# A helical minibinder on a Listeria phosphoesterase

The starting design is a 69-residue minibinder that lays three helices against a calcineurin-like phosphoesterase domain-containing protein from Listeria.

Target sequence: MKQWFISDTHYWHANILEFCNRKRMFADEKEMTERMVANWNAVVADDDIVYHCGDFSFGKSRVYTSLIISQLKGKIVLVKGNHDSSKDMRWLQNVYAPTKLEIVDAYRFKLHKQLLYLSHFPLEIGNCPNMWNVSGHVHDKPNTHIDQINVGCDSAFYASVVADENFGRPISATELLAEVARRS

Starting binder sequence: SLSEDLRAFLIREARQARTEAEKQAGFGRFLQFIADRDGLEGLESISDDELDRIRRVFFGIADEAALRR

In silico complex, binder last:
Amino acid sequence: MKQWFISDTHYWHANILEFCNRKRMFADEKEMTERMVANWNAVVADDDIVYHCGDFSFGKSRVYTSLIISQLKGKIVLVKGNHDSSKDMRWLQNVYAPTKLEIVDAYRFKLHKQLLYLSHFPLEIGNCPNMWNVSGHVHDKPNTHIDQINVGCDSAFYASVVADENFGRPISATELLAEVARRS
Amino acid sequence: SLSEDLRAFLIREARQARTEAEKQAGFGRFLQFIADRDGLEGLESISDDELDRIRRVFFGIADEAALRR
């Protein structure tokens, strides 16, 4: 069982192609979504866990989100983002929890002696050594503190470990811990 | 309401699935079948109420007769 990290996938979101220059890779949101799903499934196994820090899908209905969740391998722990509808998330939990999907507002756990605090928005943790905020939301913009790691797929960190042809692949726990070491 | 072939597909998948994981996978195959046959427009035509009736039958919460509404 391996652990993976990603955020702000924005499946089916046509406007993200322009907003975050994903048009450099994809002609439309359908191609984007299909290739991102393929790239996730190329590395994530069925018994793996993917921590997703929010803004999962911008499809028009529960059907689009259900289709994507059905296609993605591994269990997804989804930190609810500001564009993730509370009503739809509760419905999805009725279908997919606890084995396929878990939805949380924030999540804290230990990974190899590092405390990870998962949130959608970057948070200032303050006075807590060996704790790292893992988040999304700001896309290609920099975080304001060194202990804030942006795992959004438009972030500079994501681009440093995931090549464009593999866009949509989550960041491995090994890659995340290497970044923690680099910043330490 | 679902077309006859969609209802037949759903009922067949629902009857075959025994575990939660198999039900989740079968539900996904049903959605993919609609996407392959009718495209995204077919998926968009499924109302939230309709989708919830499908879910309830697929996961054994409601009787198959609910699909005829």

Binder helix 2 runs from the target's V95 and Y96 across to L67 and Q71. Helix 3 rests on the target's W12, V63 and Y64, and helix 4 on R62, W91 and V95. All structures and binding outcomes here come from prediction, and none from measurement. Each trial mutates the incumbent, the best design so far.

## Helix 2 and its neighbours

Trial 1 is F27K, replacing a binder phenylalanine that lies against the target's W91 and V95. Compared with the incumbent, the variant is predicted to bind far worse. It has no reliable modelled placement, but a charged amine is probably a poor substitute for a ring on this nonpolar patch.

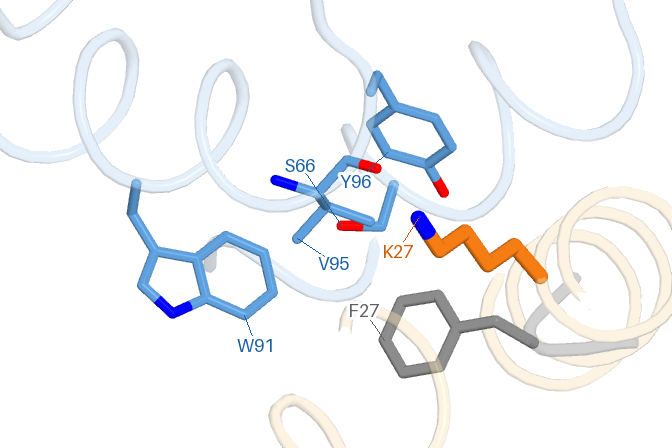
F27K, overlaid on the earlier design's pose near target S66, W91, V95 and Y96, with the old side chain gray, the new one orange and target residues blue. Here and below, any dashes link polar atoms that lie close in one sampled model; only those that persist from model to model count as bonds in the text.

Trial 2, A35L, enlarges a helix 2 alanine that makes no consistent contact with the target. The mutation is a predicted improvement for binding, and the variant becomes the incumbent. Leucine reaches the target's W12, likely covering nonpolar surface that a methyl group leaves open. Binder F27 also gains contact with target S66, while binder Q24 loses a backbone hydrogen bond to target Y96.

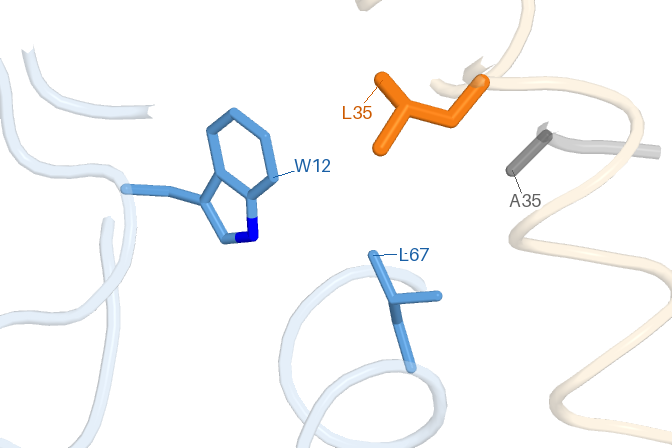
A35L beside target W12 and L67.

Trial 3, L51G, removes a helix 4 side chain nestled among the target's R62, V63 and W91. The binder is expected to hold much less tightly. Glycine only grazes W91, and binder F27, L35 and D48 each lose a contact. The leucine probably seats the wider interface, and glycine may also loosen the helix.

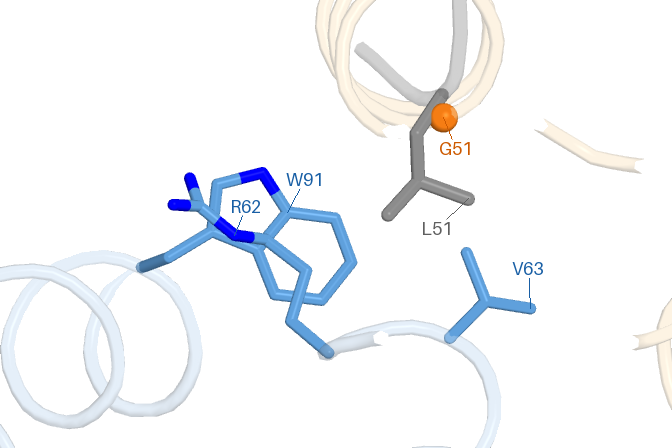
L51G among target R62, V63 and W91.

Trial 4 is E20N+L31H+L40F. Binder E20 only brushes target V95, whereas L31 lies on target S66 and L67, and L40 on W12 and Y64. Predicted binding falls far below the incumbent's. No dependable pose emerges, so the loss cannot be traced to one mutation, although two packing leucines are changed at once.

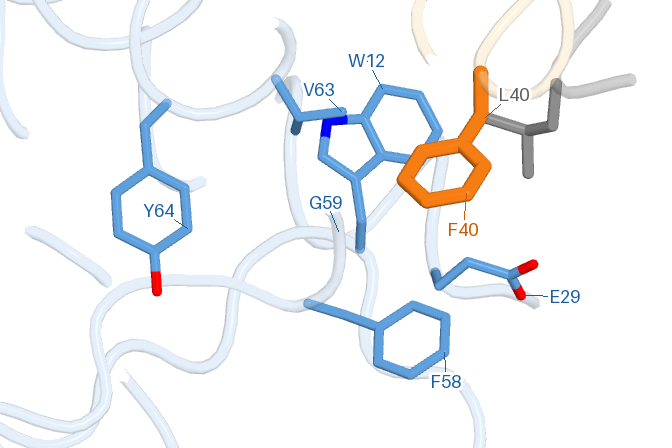
L40F with target W12, E29, F58, G59, V63 and Y64.

Trial 5, L35F+R55M, changes the binder leucine on target W12 and a helix 4 arginine lying across target W91 and V95. The pair is a predicted setback. F35 touches both W12 and L67 of the target, and M55 keeps the arginine's partners. The contacts do not explain the decline, and touching more residues need not mean a better fit.

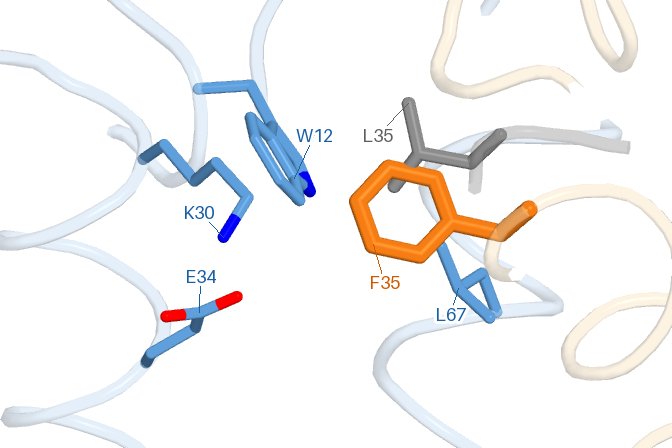
L35F near target W12, K30, E34 and L67.

## Helices 3 and 4, from target Y64 to W91

Trial 6 is L40Q+E44V+L51K. Binder L40 contacts target W12 and Y64, E44 hydrogen-bonds to Y64, and L51 sits among R62, V63 and W91. This binder is expected to stick much less tightly, and it cannot be placed with confidence. Lysine at 51 would bring positive charge near target R62, a plausible cause that this combination cannot isolate.

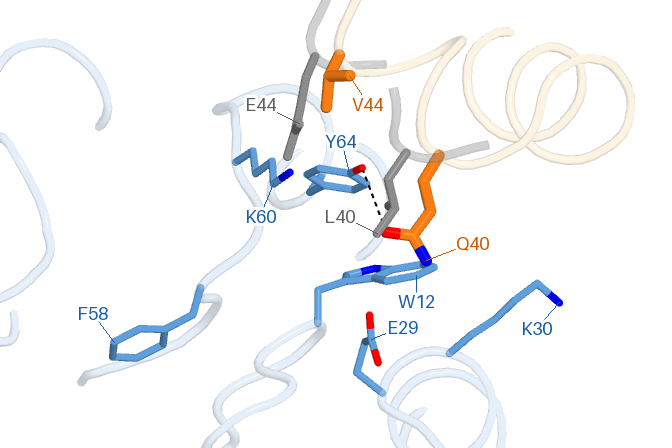
L40Q+E44V with target W12, E29, K30, F58, K60 and Y64.

Trial 7, L40R+E44N+R55F, alters the same two helix 3 residues at target W12 and Y64, along with the binder arginine over W91 and V95. Its predicted binding is better, and it takes over as incumbent. R40 still lies against target W12 and Y64, but adds hydrogen bonds to Y64 and the W12 backbone and a salt bridge with target E29. N44 keeps a hydrogen bond to Y64 and makes another through its backbone to target K60, while F55 covers W91 and V95.

Arginine plausibly suits position 40 because its hydrocarbon stem can pack while its charged tip finds polar partners. The gain, however, belongs to the three mutations together.

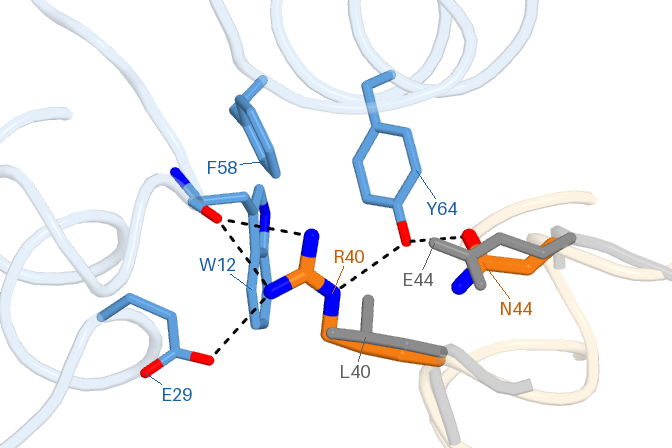
L40R+E44N with target W12, E29, F58 and Y64.

Trial 8, S47Y+D52L, changes a binder loop serine that skims target K60 and a helix 4 aspartate now just grazing target W91. These mutations set predicted binding back. Y47 remains marginal at K60, and L52 finds no regular partner. Binder R40 loses its packing against target Y64, N44 its bond to K60, and D48 its packing against R62. The added bulk seems to disturb neighbours without burying useful surface.

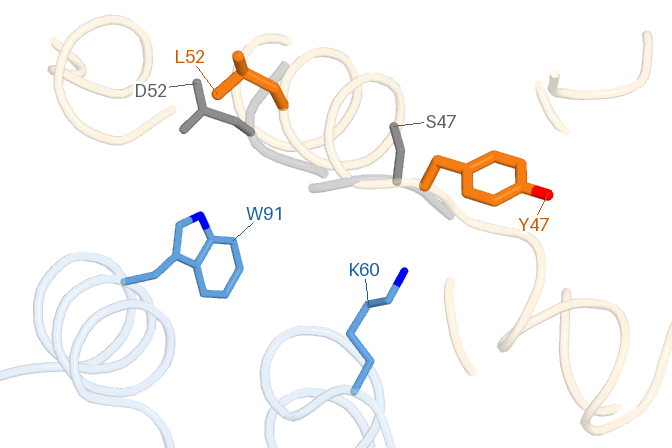
S47Y+D52L near target K60 and W91.

Trial 9 is E20Q+F55M. Binder E20 lies at the fringe, by target A97 and T99, and F55 rests on target W91 and V95. The binder is expected to stick more tightly, and both mutations are carried forward. Q20 has no lasting target contact, whereas M55 keeps W91 and V95 and adds N94. A flexible chain may follow this surface better than a rigid ring.

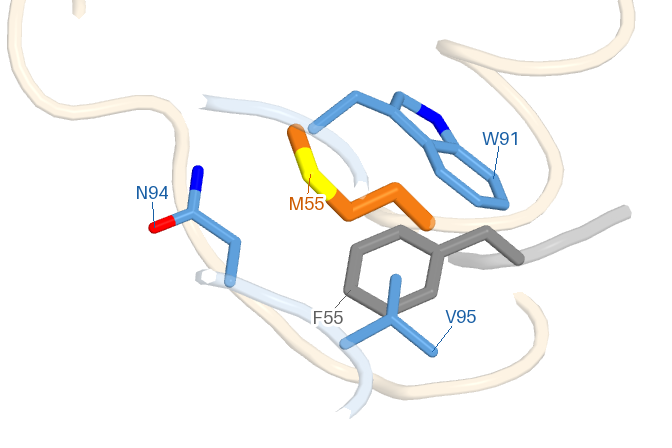
F55M against target W91, N94 and V95.

Trial 10, M55F, puts the ring back in place of the binder methionine spanning target W91, N94 and V95, leaving Q20 unchanged. Against the incumbent, predicted binding is worse. The N94 contact disappears, although binder D52 gains a hydrogen bond to target W91. This single mutation isolates a preference for methionine over phenylalanine, perhaps owing to that extra reach.

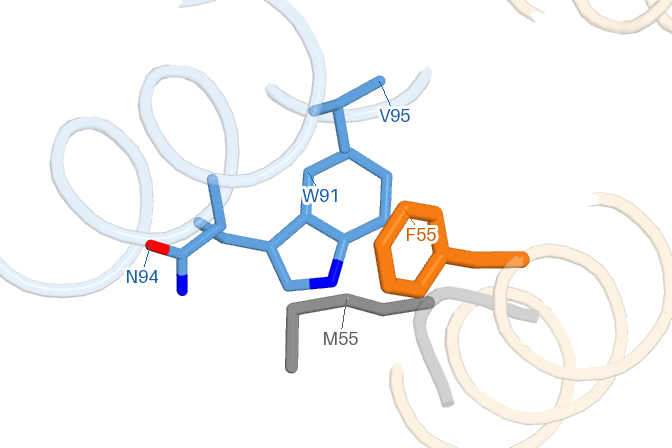
M55F against target W91, N94 and V95.

## The target helix bearing R62, V63 and L67

Trial 11, L31E, replaces the binder leucine covering target V63, S66 and L67. The mutation is a large predicted setback. Glutamate hydrogen-bonds to S66 and the L67 backbone but gives up V63, and binder F27 loses target S66. The new bonds probably cannot repay the cost of stripping water from a carboxylate in such nonpolar surroundings.

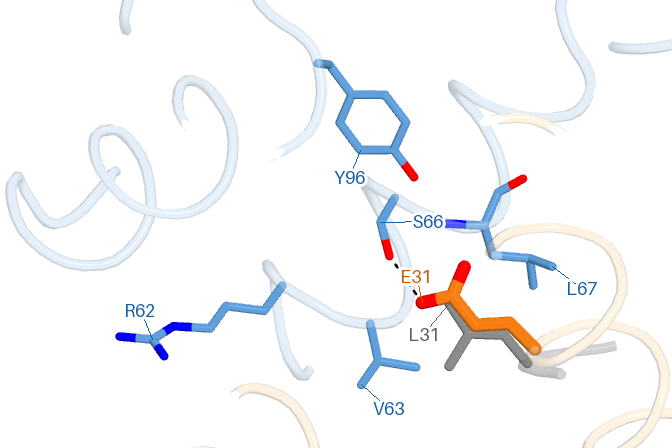
L31E with target R62, V63, S66, L67 and Y96.

Trial 12, L31F+D48K, changes that same leucine and a binder aspartate that forms a salt bridge with target R62 while lying near the like-charged D88. A looser hold is predicted. F31 retains all three of leucine's partners, and K48 reverses the electrostatics, pairing with D88 but facing the positive R62. Binder M55 also loses target V95 as F27 gains it. Either the bulkier ring or the charge reversal could be responsible.

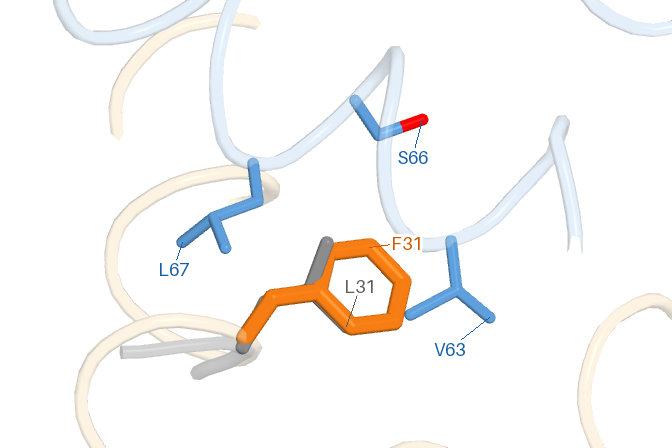
L31F against target V63, S66 and L67.

Trial 13 is L51H, at the binder leucine that contacts target R62, V63 and W91 and hydrogen-bonds to W91 through its backbone. The variant is predicted to bind worse than the incumbent. Histidine keeps contact with R62 and W91 but loses V63 and the hydrogen bond, while binder R40 and I46 each shed a contact. A flat, polar ring seems a poor match for this hollow.

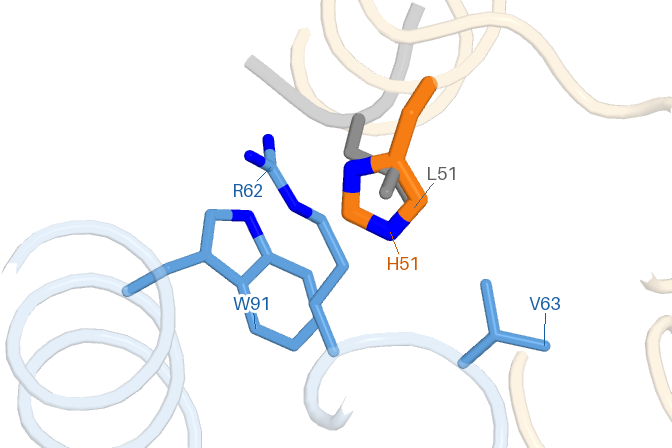
L51H among target R62, V63 and W91.

Trial 14, L51Y, tries a larger aromatic in place of the same leucine, between target R62, V63 and W91. It too is a predicted setback. Tyrosine touches only V63, and binder L31 loses its own contact with that residue. Taken with glycine and histidine, this suggests that the site needs leucine's shape as well as its volume.

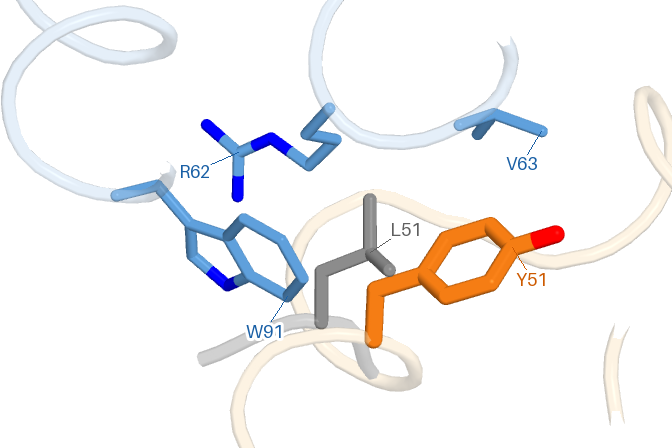
L51Y among target R62, V63 and W91.

Trial 15, L43V, shortens a helix 3 side chain resting on target V63 and Y64. The binder is expected to hold less firmly. Valine keeps both partners, but binder L31 loses target V63 and Q32 loses its hydrogen bond to target Q71. The shorter side chain, which also favors helices less, may shift how the neighbouring helix sits.

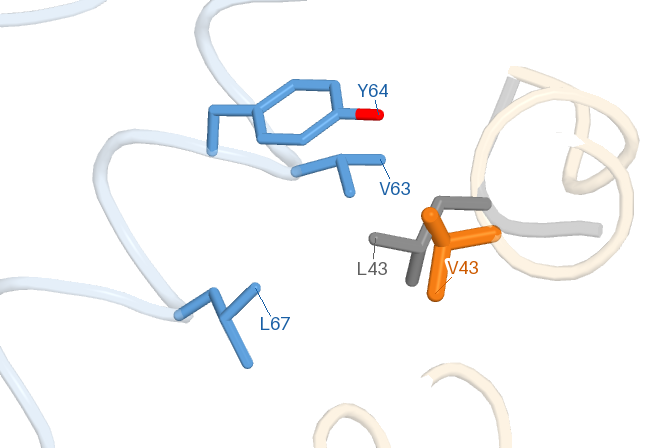
L43V with target V63, Y64 and L67.

## The margins, at target Y64, W12 and Y96

Trial 16, N44G, removes the binder amide that hydrogen-bonds to target Y64. Predicted binding is worse than the incumbent's. Glycine makes a backbone hydrogen bond to target K60, but the Y64 bond is gone. Losing that partner and adding backbone flexibility may both contribute.

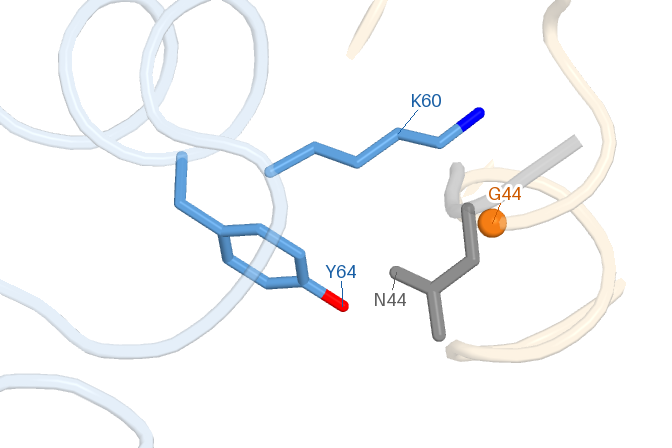
N44G near target K60 and Y64.

Trial 17, L35W, enlarges the binder leucine on target W12. It is a severe setback for predicted binding. Tryptophan touches W12 and reaches target K30, but binder R40 loses its packing on W12 and Y64 and its hydrogen bond to Y64. The indole probably crowds out the arginine. Since leucine also outperforms alanine, an intermediate size appears to fit best.

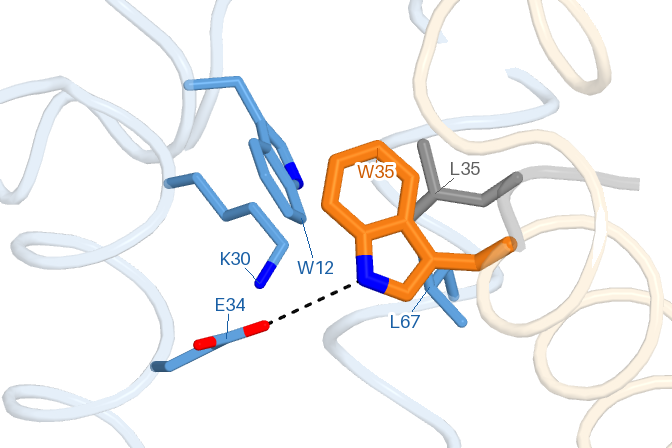
L35W near target W12, K30, E34 and L67.

Trial 18 is Q24R+F27L+D49E. Binder Q24 hydrogen-bonds to the target's V95 backbone and lies on Y96, F27 contacts target S66 and W91, and D49 has no regular partner. The resulting binder is expected to stick less tightly. R24 hydrogen-bonds to target T99 and the backbone of V95, Y96 and A97, but L27 only skims its surroundings and E49 stays unengaged. Lost aromatic packing may outweigh the added bonds, though the mutations are not separated here.

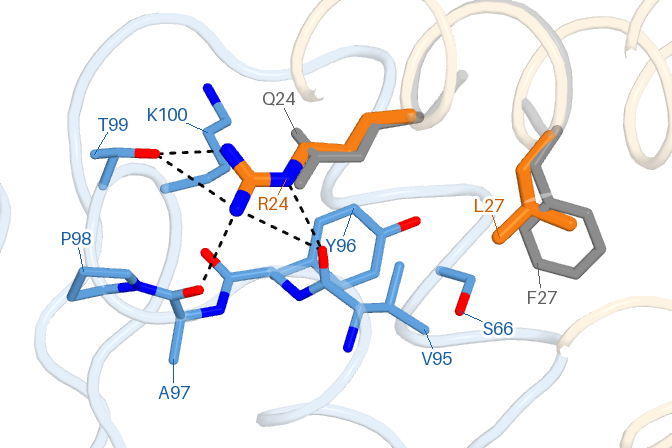
Q24R+F27L with target S66 and the stretch from V95 to K100.

## The interface as a whole

The best design is the incumbent from trial 9, which differs from the start by E20Q+A35L+L40R+E44N+R55M. It is predicted to bind far better than the starting design, with a confidently modelled interface.

Final binder sequence: SLSEDLRAFLIREARQARTQAEKQAGFGRFLQFILDRDGREGLNSISDDELDRIMRVFFGIADEAALRR

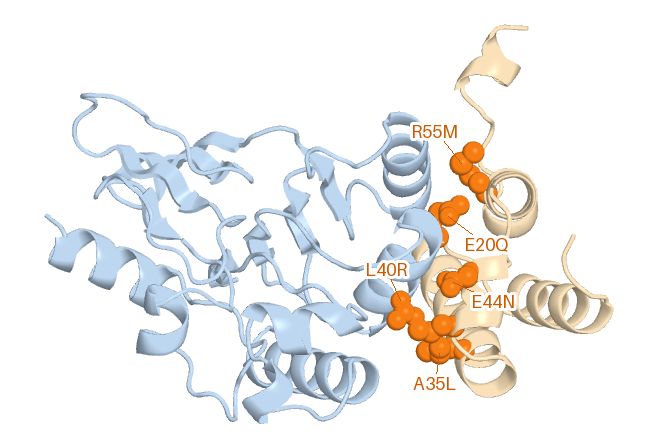
The whole final complex, with the target pale blue, the binder pale orange and the side chains that differ from the start as orange spheres.

The predictions favor a closely fitted nonpolar centre. Binder L31, L43 and L51 surround the target's V63, F27 lies against S66 and W91, and L35 covers W12. At binder position 55, methionine is preferred to phenylalanine over target W91, N94 and V95.

Around that centre, the favored design uses polar side chains with specific partners. Binder R40 joins target W12, E29 and Y64, and N44 bonds to Y64. Binder Q24 meets the target's V95 backbone, Q32 meets Q71, and D48 and D52 pair with R62, although these four are not tested singly.

The predictions argue against lysine at binder position 27, glutamate at 31, tryptophan at 35, valine at 43, glycine at 44 or 51, and histidine or tyrosine at 51. They favor adding a contact only where the existing nonpolar packing survives it.